The target is shufflon protein B from Enterobacteriaceae, represented here by a sequence that may be a single domain of the protein. Its site is a surface of β-strands and adjoining loops, with exposed aromatic side chains and several charged ones nearby. A 92-residue minibinder meets this surface with its third and fourth helices.

Target sequence: MCQSGVWKHVGKGDIQVVSVTAEAWRFPSTTAWCPAGKKITGGGANCFTPGGSIWLVHSAPAGDNGWVATCDTTKDKNASIIVHALCL

Starting binder sequence: SSEVLREARSIGEQLINATSVSQIRRLAAKVPSLARRAKRAGALEEAKEILIEARRQAHRAIIERELYGLQDAMNAFQNKVQESFEAAEKSN

Here is the predicted structure of the unmutated complex.
Amino acid sequence: MCQSGVWKHVGKGDIQVVSVTAEAWRFPSTTAWCPAGKKITGGGANCFTPGGSIWLVHSAPAGDNGWVATCDTTKDKNASIIVHALCL
Amino acid sequence: SSEVLREARSIGEQLINATSVSQIRRLAAKVPSLARRAKRAGALEEAKEILIEARRQAHRAIIERELYGLQDAMNAFQNKVQESFEAAEKSN
Repeated sequence: MCQSGVWKHVGKGDIQVVSVTAEAWRFPSTTAWCPAGKKITGGGANCFTPGGSIWLVHSAPAGDNGWVATCDTTKDKNASIIVHALCL
Repeated sequence: SSEVLREARSIGEQLINATSVSQIRRLAAKVPSLARRAKRAGALEEAKEILIEARRQAHRAIIERELYGLQDAMNAFQNKVQESFEAAEKSN
């Protein structure tokens, strides 16, 4: 709650980044969960596949304490994802 | 071949409706035998495509239902499909 011209701010040291990696054929998906007592404030993901195109097709909050994402390569090949949850 | 494809569709429907890791793991356990039978029936690619499409639909279903803890099991199912169908394709 803002109190008469006083603003609560978030310092850099308050944010904790949780990163989770997964591999799967064509459609890797995973969730990065915040530690107990922290809430999701942002997130992202990166998709990788050897020698080919891959797309980030879903990236969103998972409830109020995680980040979920999914990659998709349209080819019949292995792929990986790393999901980053920015927790406060 | 119709029996194998019916089974592939049944596994796919159950995957789309799965709500727990154990349900997904039980379905994955059926895949090696299905792949071998699909090879014998000349339906290997058709059965694989049924399972892959079901897997794609299952991603959407678990997100819509907010079942965010199932992704690792779904990844494992997908990997089992690839491993099993690749092994069956190479067999005699």

All structures and effects on binding are computed rather than measured. Each mutant is made from, and compared with, the best design so far, termed the incumbent.

The mutation p.Gln82Leu replaces a glutamine in helix 4 that lies against target Trp25 and hydrogen-bonds to it. The binder bearing it is predicted to engage the target less tightly than the incumbent, here the starting design. The complex cannot be modelled reliably, so loss of the hydrogen bond is only a possible explanation.

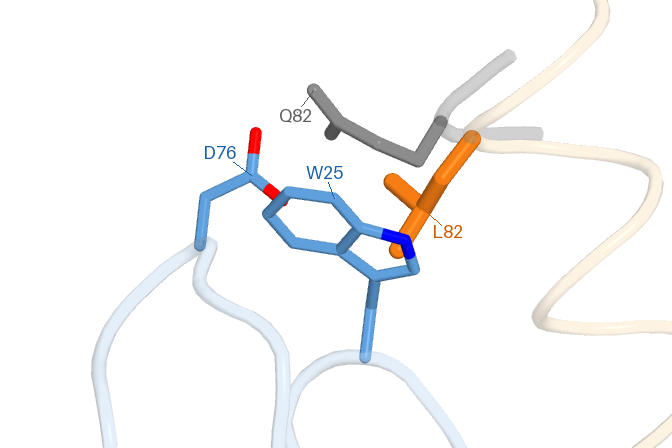
The p.Gln82Leu site is shown with the old side chain in gray, the new one in orange, and target Trp25 and Asp76 in blue. Throughout, dashed lines are the polar contacts of just the one model drawn; the discussion ignores those that don't recur across predictions.

In helix 3, p.Ile63Val shortens a side chain that rests on target His58. Taken alone, this variant is expected to bind about as tightly as the incumbent, which is retained. Valine still reaches His58, suggesting that the extra methyl group is dispensable. Elsewhere, binder Gln71 gains hydrogen bonds to target Thr31, while binder Tyr68 and Asp72 lose theirs to the same strand.

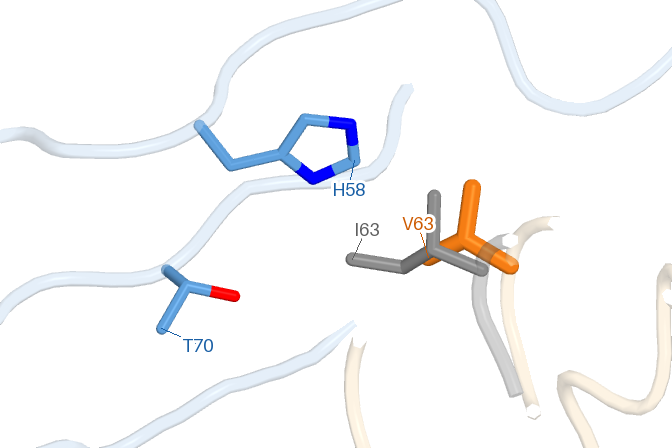
The p.Ile63Val site is shown with target His58 and Thr70.

The mutation p.Gln78Ser alters a helix 4 residue that hydrogen-bonds to the backbone of target Trp25 and contacts target Phe27. If it is introduced, predicted binding improves greatly, and this mutant becomes the incumbent. Serine gives up those interactions and sits against Trp25. Binder Arg55, His59 and Gln71 gain hydrogen bonds to the target's Phe27 backbone, Ser29 and Thr31 backbone, respectively, while binder Tyr68 and Asp72 lose theirs. The smaller side chain plausibly lets both helices settle more favorably around the target's aromatic residues.

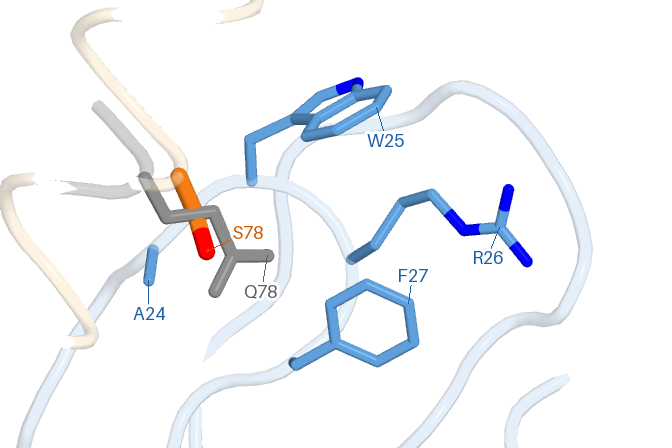
The p.Gln78Ser site is shown with target Ala24, Trp25, Arg26 and Phe27.

In helix 3, p.Lys48Trp replaces a lysine that now touches target Trp25 and forms a salt bridge with target Asp76. The resulting binder is predicted to engage the target far less tightly than the incumbent. Tryptophan maintains contact with Trp25 but cannot pair with the carboxylate, and binder His59 loses its hydrogen bond to target Ser29. Aromatic bulk appears to be a poor substitute for the positive charge.

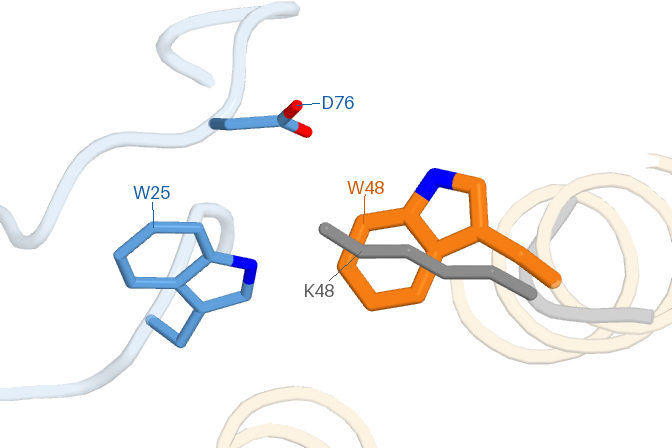
The p.Lys48Trp site is shown with target Trp25 and Asp76.

One helical turn along, p.Ile52Val trims a side chain lying against target Trp25 and Phe27. On its own, the variant may well bind as tightly as the incumbent, according to the prediction, and it is not carried forward. Valine touches both rings, which probably suffices, although binder Gln82 loses its hydrogen bond to Trp25.

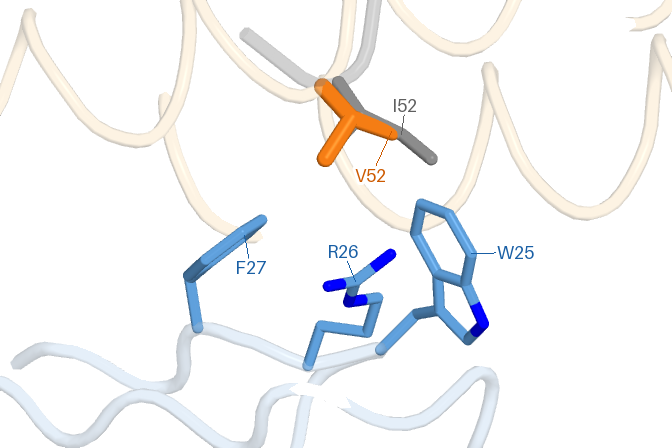
The p.Ile52Val site is shown with target Trp25, Arg26 and Phe27.

The mutation p.Asn75Ser changes a helix 4 asparagine that contacts target Ala24 and hydrogen-bonds to the backbone of target Ser29. If it is introduced, computed binding weakens greatly. Serine preserves the backbone bond but no longer reaches Ala24. Neighboring contacts also rearrange, with binder His59 and Gln71 losing hydrogen bonds to target Ser29 and the Thr31 backbone, respectively. Hydrogen bonding at this position thus seems insufficient without the shape of asparagine.

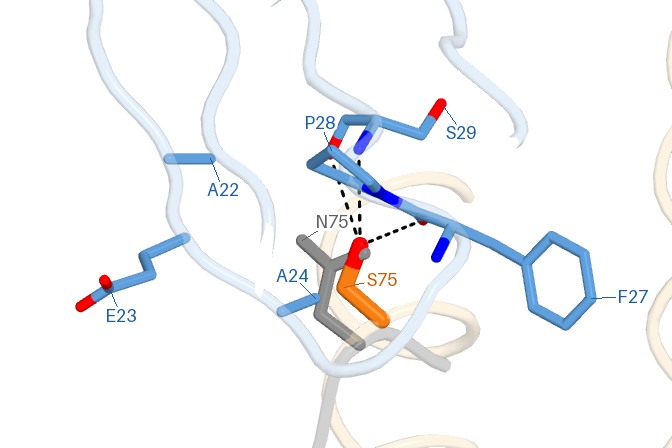
The p.Asn75Ser site is shown with target Ala24, Phe27, Pro28 and Ser29.

At the same position, p.Asn75Trp puts a large indole where asparagine meets target Ala24 and the Ser29 backbone. The binder bearing it is predicted to engage the target far less tightly than the incumbent. No dependable arrangement of the complex emerges, but the ring may simply be too large for a position so close to the target's main chain.

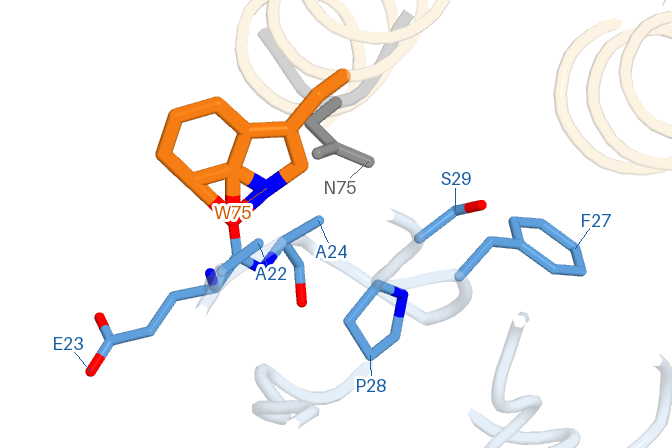
The p.Asn75Trp site is shown with target Ala24, Phe27, Pro28 and Ser29.

The mutation p.Gln82Val substitutes a short, branched side chain for the glutamine that touches and hydrogen-bonds to target Trp25. Taken alone, this variant is expected to bind less tightly than the incumbent. Valine remains against the ring without the hydrogen bond, which suggests that nonpolar contact by itself is of little value here.

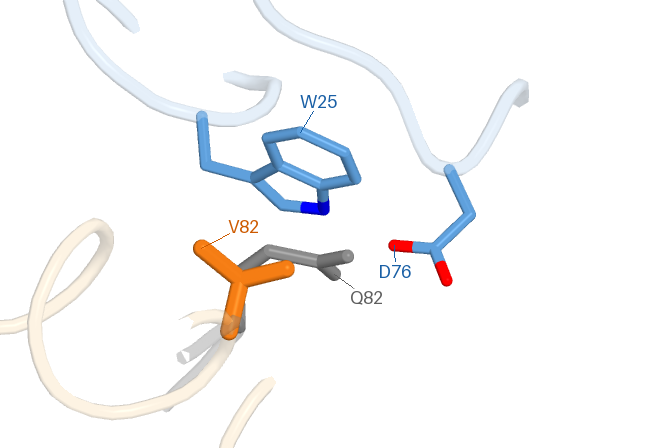
The p.Gln82Val site is shown with target Trp25 and Asp76.

Near the beginning of helix 4, p.Tyr68Ile replaces a tyrosine that spans target Trp33, Ala62 and Val68. With this mutation, modelled binding weakens. Isoleucine reaches only Trp33, and binder His59 and Gln71 lose their hydrogen bonds to target Ser29. A broad aromatic ring probably covers this hydrophobic patch better than a compact aliphatic group can.

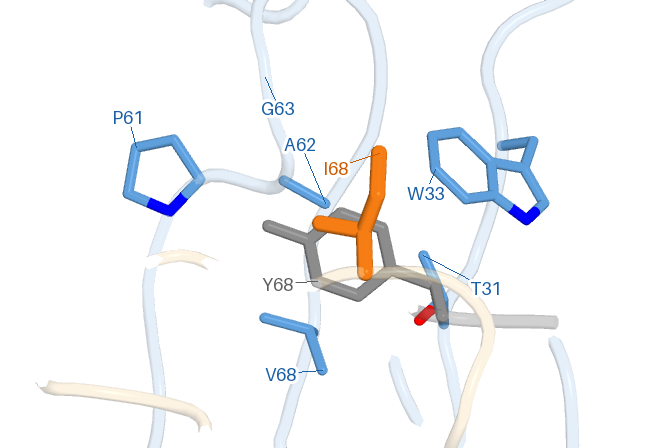
The p.Tyr68Ile site is shown with target Trp33, Ala62 and Val68.

The mutation p.Asn75Leu exchanges the amide that meets target Ala24 and the Ser29 backbone for a nonpolar group of similar size. This binder is predicted to engage the target far less tightly than the incumbent. Its placement is too uncertain for contacts to be assigned. Considered with the serine and tryptophan mutants, it suggests that the position requires both appropriate size and the ability to form a hydrogen bond.

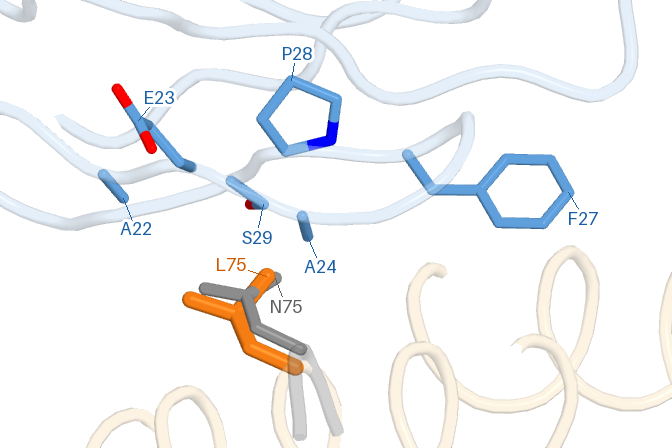
The p.Asn75Leu site is shown with target Ala24, Phe27, Pro28 and Ser29.

A turn further along helix 4, p.Asn79Ile removes an amide that hydrogen-bonds to the backbone of target Trp25. By itself, the variant is expected to bind less tightly than the incumbent. Isoleucine leans on target Ala24, and binder Ser78 takes up a bond to the Trp25 backbone, while binder His59 loses its bond to target Ser29. The new contacts apparently fail to make up for those lost.

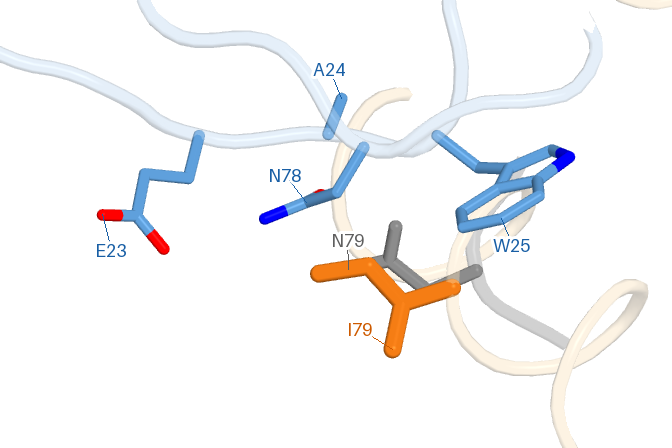
The p.Asn79Ile site is shown with target Glu23, Ala24 and Trp25.

The mutation p.Ile52Glu places a negative charge where isoleucine contacts target Trp25 and Phe27. If it is introduced, predicted binding stays about the same, and the incumbent is retained. Glutamate leaves the rings to form a salt bridge with target Arg26, but also lies near the negative target Asp76. The attraction may be offset by this repulsion and the lost packing.

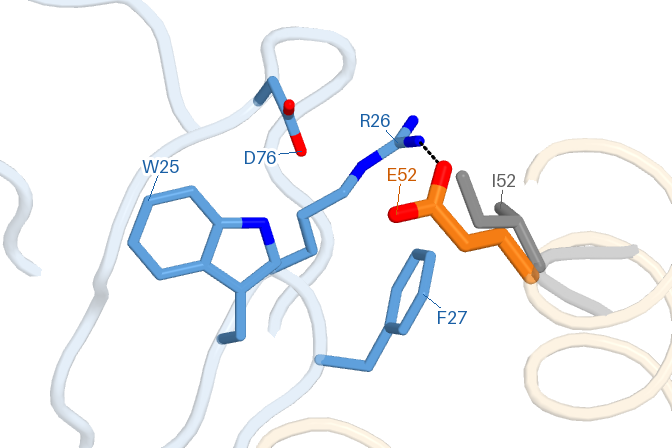
The p.Ile52Glu site is shown with target Trp25, Arg26, Phe27 and Asp76.

In helix 3, p.Arg56Asn replaces an arginine that lies on target Phe27 and forms a salt bridge with target Asp72, close to the similarly charged target Arg26. The binder bearing it is predicted to engage the target far less tightly than the incumbent. Asparagine still touches Phe27, but the salt bridge disappears, and binder Lys48 loses contact with target Trp25. Either the missing charge or the shorter, polar side chain could be responsible.

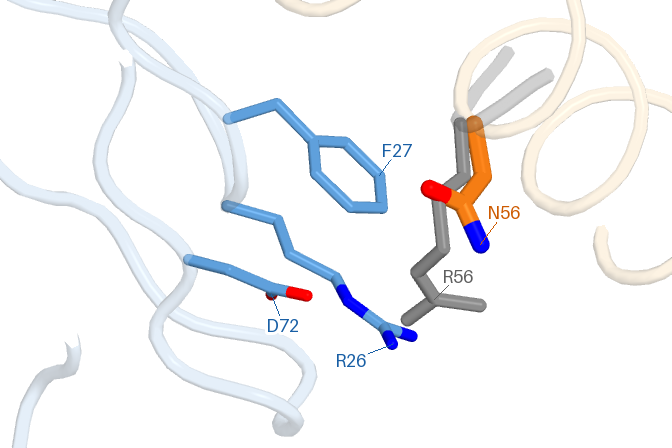
The p.Arg56Asn site is shown with target Arg26, Phe27 and Asp72.

The mutation p.Gln82Gly removes altogether the side chain that contacts and hydrogen-bonds to target Trp25. Taken alone, this variant is expected to bind more tightly than the incumbent, and it succeeds it, carrying p.Gln78Ser forward. Glycine only grazes Trp25, binder Lys48 and Ser78 also lose contact with that residue, and binder Ile52 gains contact with target Arg26. Extra room around the indole may be beneficial, which would fit the leucine and valine results, although the contacts alone do not explain the gain.

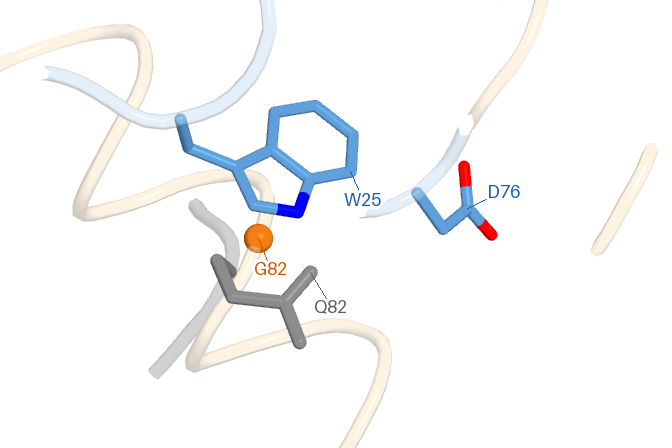
The p.Gln82Gly site is shown with target Trp25 and Asp76.

In helix 4, p.Gln71Thr shortens a glutamine that rests on target Thr30 and hydrogen-bonds to target Ser29 and Thr31, including the latter's backbone. If it is introduced, computed binding weakens. The binder adopts a different orientation, in which threonine makes only marginal contact with target Gly43 and Leu86. The reach of glutamine probably helps to hold the helix in register with the strand.

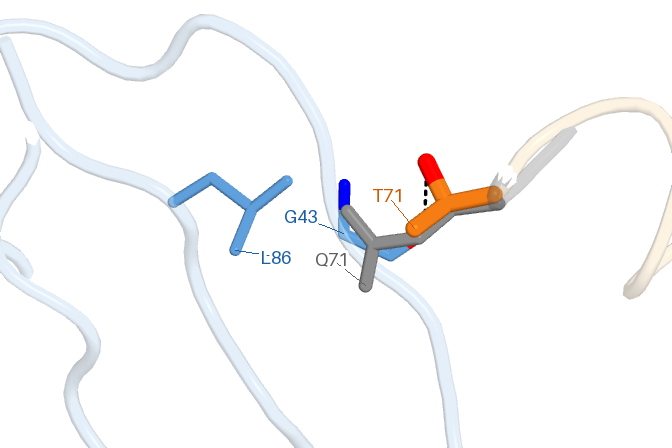
The p.Gln71Thr site is shown with target Gly43 and Leu86, the old binder being superimposed on the new pose.

The mutation p.Gly82Phe adds an aromatic ring where glycine scarcely meets target Trp25. The resulting binder is predicted to engage the target less tightly than the incumbent. Phenylalanine and binder Ser78 both contact Trp25, whereas binder Val81 no longer does. Bulk here seems to displace a more favorable arrangement around the indole.

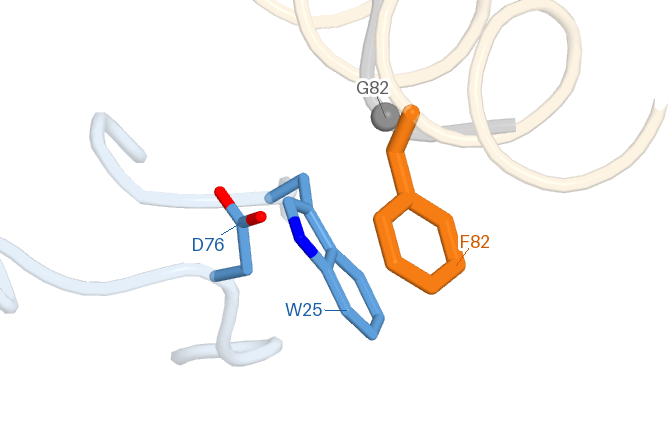
The p.Gly82Phe site is shown with target Trp25 and Asp76.

The mutation p.Arg56Met puts a long, neutral side chain in place of the arginine that contacts target Phe27 and pairs with target Asp72 near Arg26. On its own, the variant is expected to bind about as tightly as the incumbent, so arginine stays. Methionine keeps the Phe27 contact and sheds both the salt bridge and the repulsion, while binder Arg55 loses its bond to the Phe27 backbone. Although asparagine was assessed in an earlier background, the comparison suggests that length and nonpolar surface matter more here than charge.

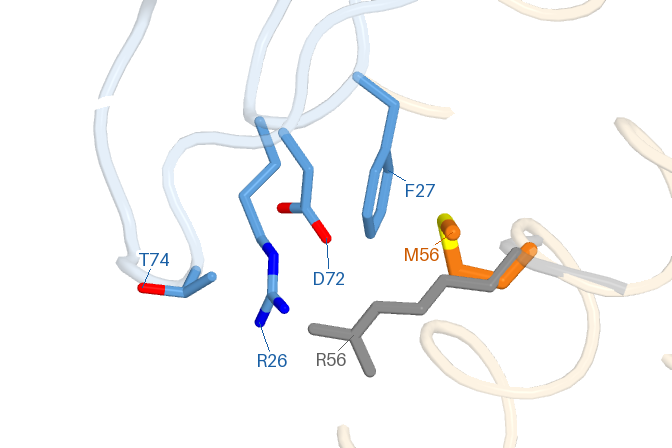
The p.Arg56Met site is shown with target Arg26, Phe27, Asp72 and Thr74.

At the adjacent position, p.Arg55Met replaces an arginine that lies against target Phe27 and hydrogen-bonds to its backbone. If it is introduced, predicted binding improves, and the mutant becomes the incumbent. Methionine contacts both target Trp25 and Phe27. Binder His59 now touches Phe27 and bonds to its backbone, relinquishing a hydrogen bond to target Thr70. The flexible thioether probably suits the aromatic pair, while histidine keeps the backbone satisfied.

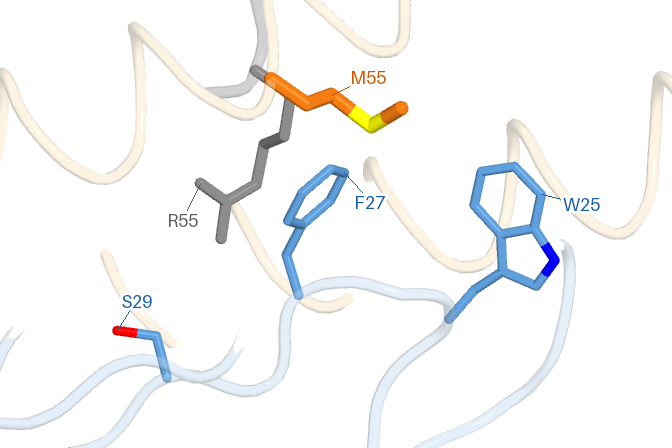
The p.Arg55Met site is shown with target Trp25, Phe27 and Ser29.

The highest-ranked design of the series combines p.Arg55Met, p.Gln78Ser and p.Gln82Gly. Its interface is modelled with confidence, and it is predicted to bind far more tightly than the starting design.

Final binder sequence: SSEVLREARSIGEQLINATSVSQIRRLAAKVPSLARRAKRAGALEEAKEILIEAMRQAHRAIIERELYGLQDAMNAFSNKVGESFEAAEKSN

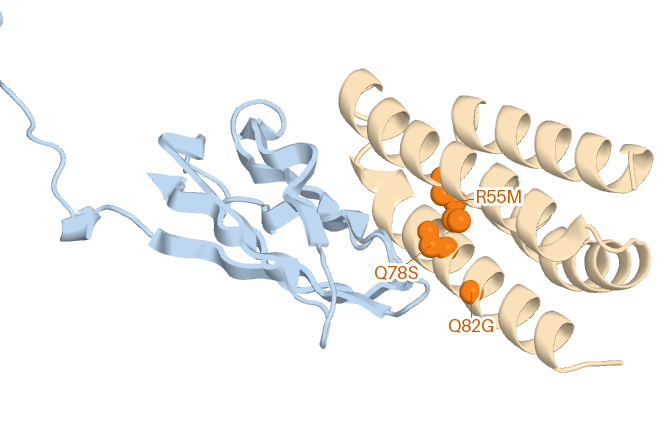
The whole final complex is shown with the target in pale blue, the binder in pale orange, and the side chains that differ from the start as orange spheres.

Overall, the predictions favor a binder that covers target Trp25 and Phe27 without crowding them. Binder Met55, Ile52 and Val81 supply nonpolar contact, although position 52 also tolerates valine or glutamate. Position 56 is best given a long side chain, arginine or methionine rather than asparagine, and position 48 a lysine that can pair with target Asp76. Small residues are preferred beside Trp25, namely serine at binder position 78 and glycine at 82.

Along the target's strands, the predictions favor amides of the proper reach: binder Gln71 for target Ser29 and Thr31, Asn75 for the Ser29 backbone, and Asn79 for the Trp25 backbone, with Asn75 the most sensitive of these. Binder Tyr68 covers the patch around target Trp33, His59 lies against target Phe27 and Thr70, and either isoleucine or valine at position 63 serves against target His58. The changes they disfavor are shortening these amides or making them hydrophobic, trading Lys48 for aromatic bulk, removing the ring of Tyr68, and filling position 82 with a hydrophobic side chain.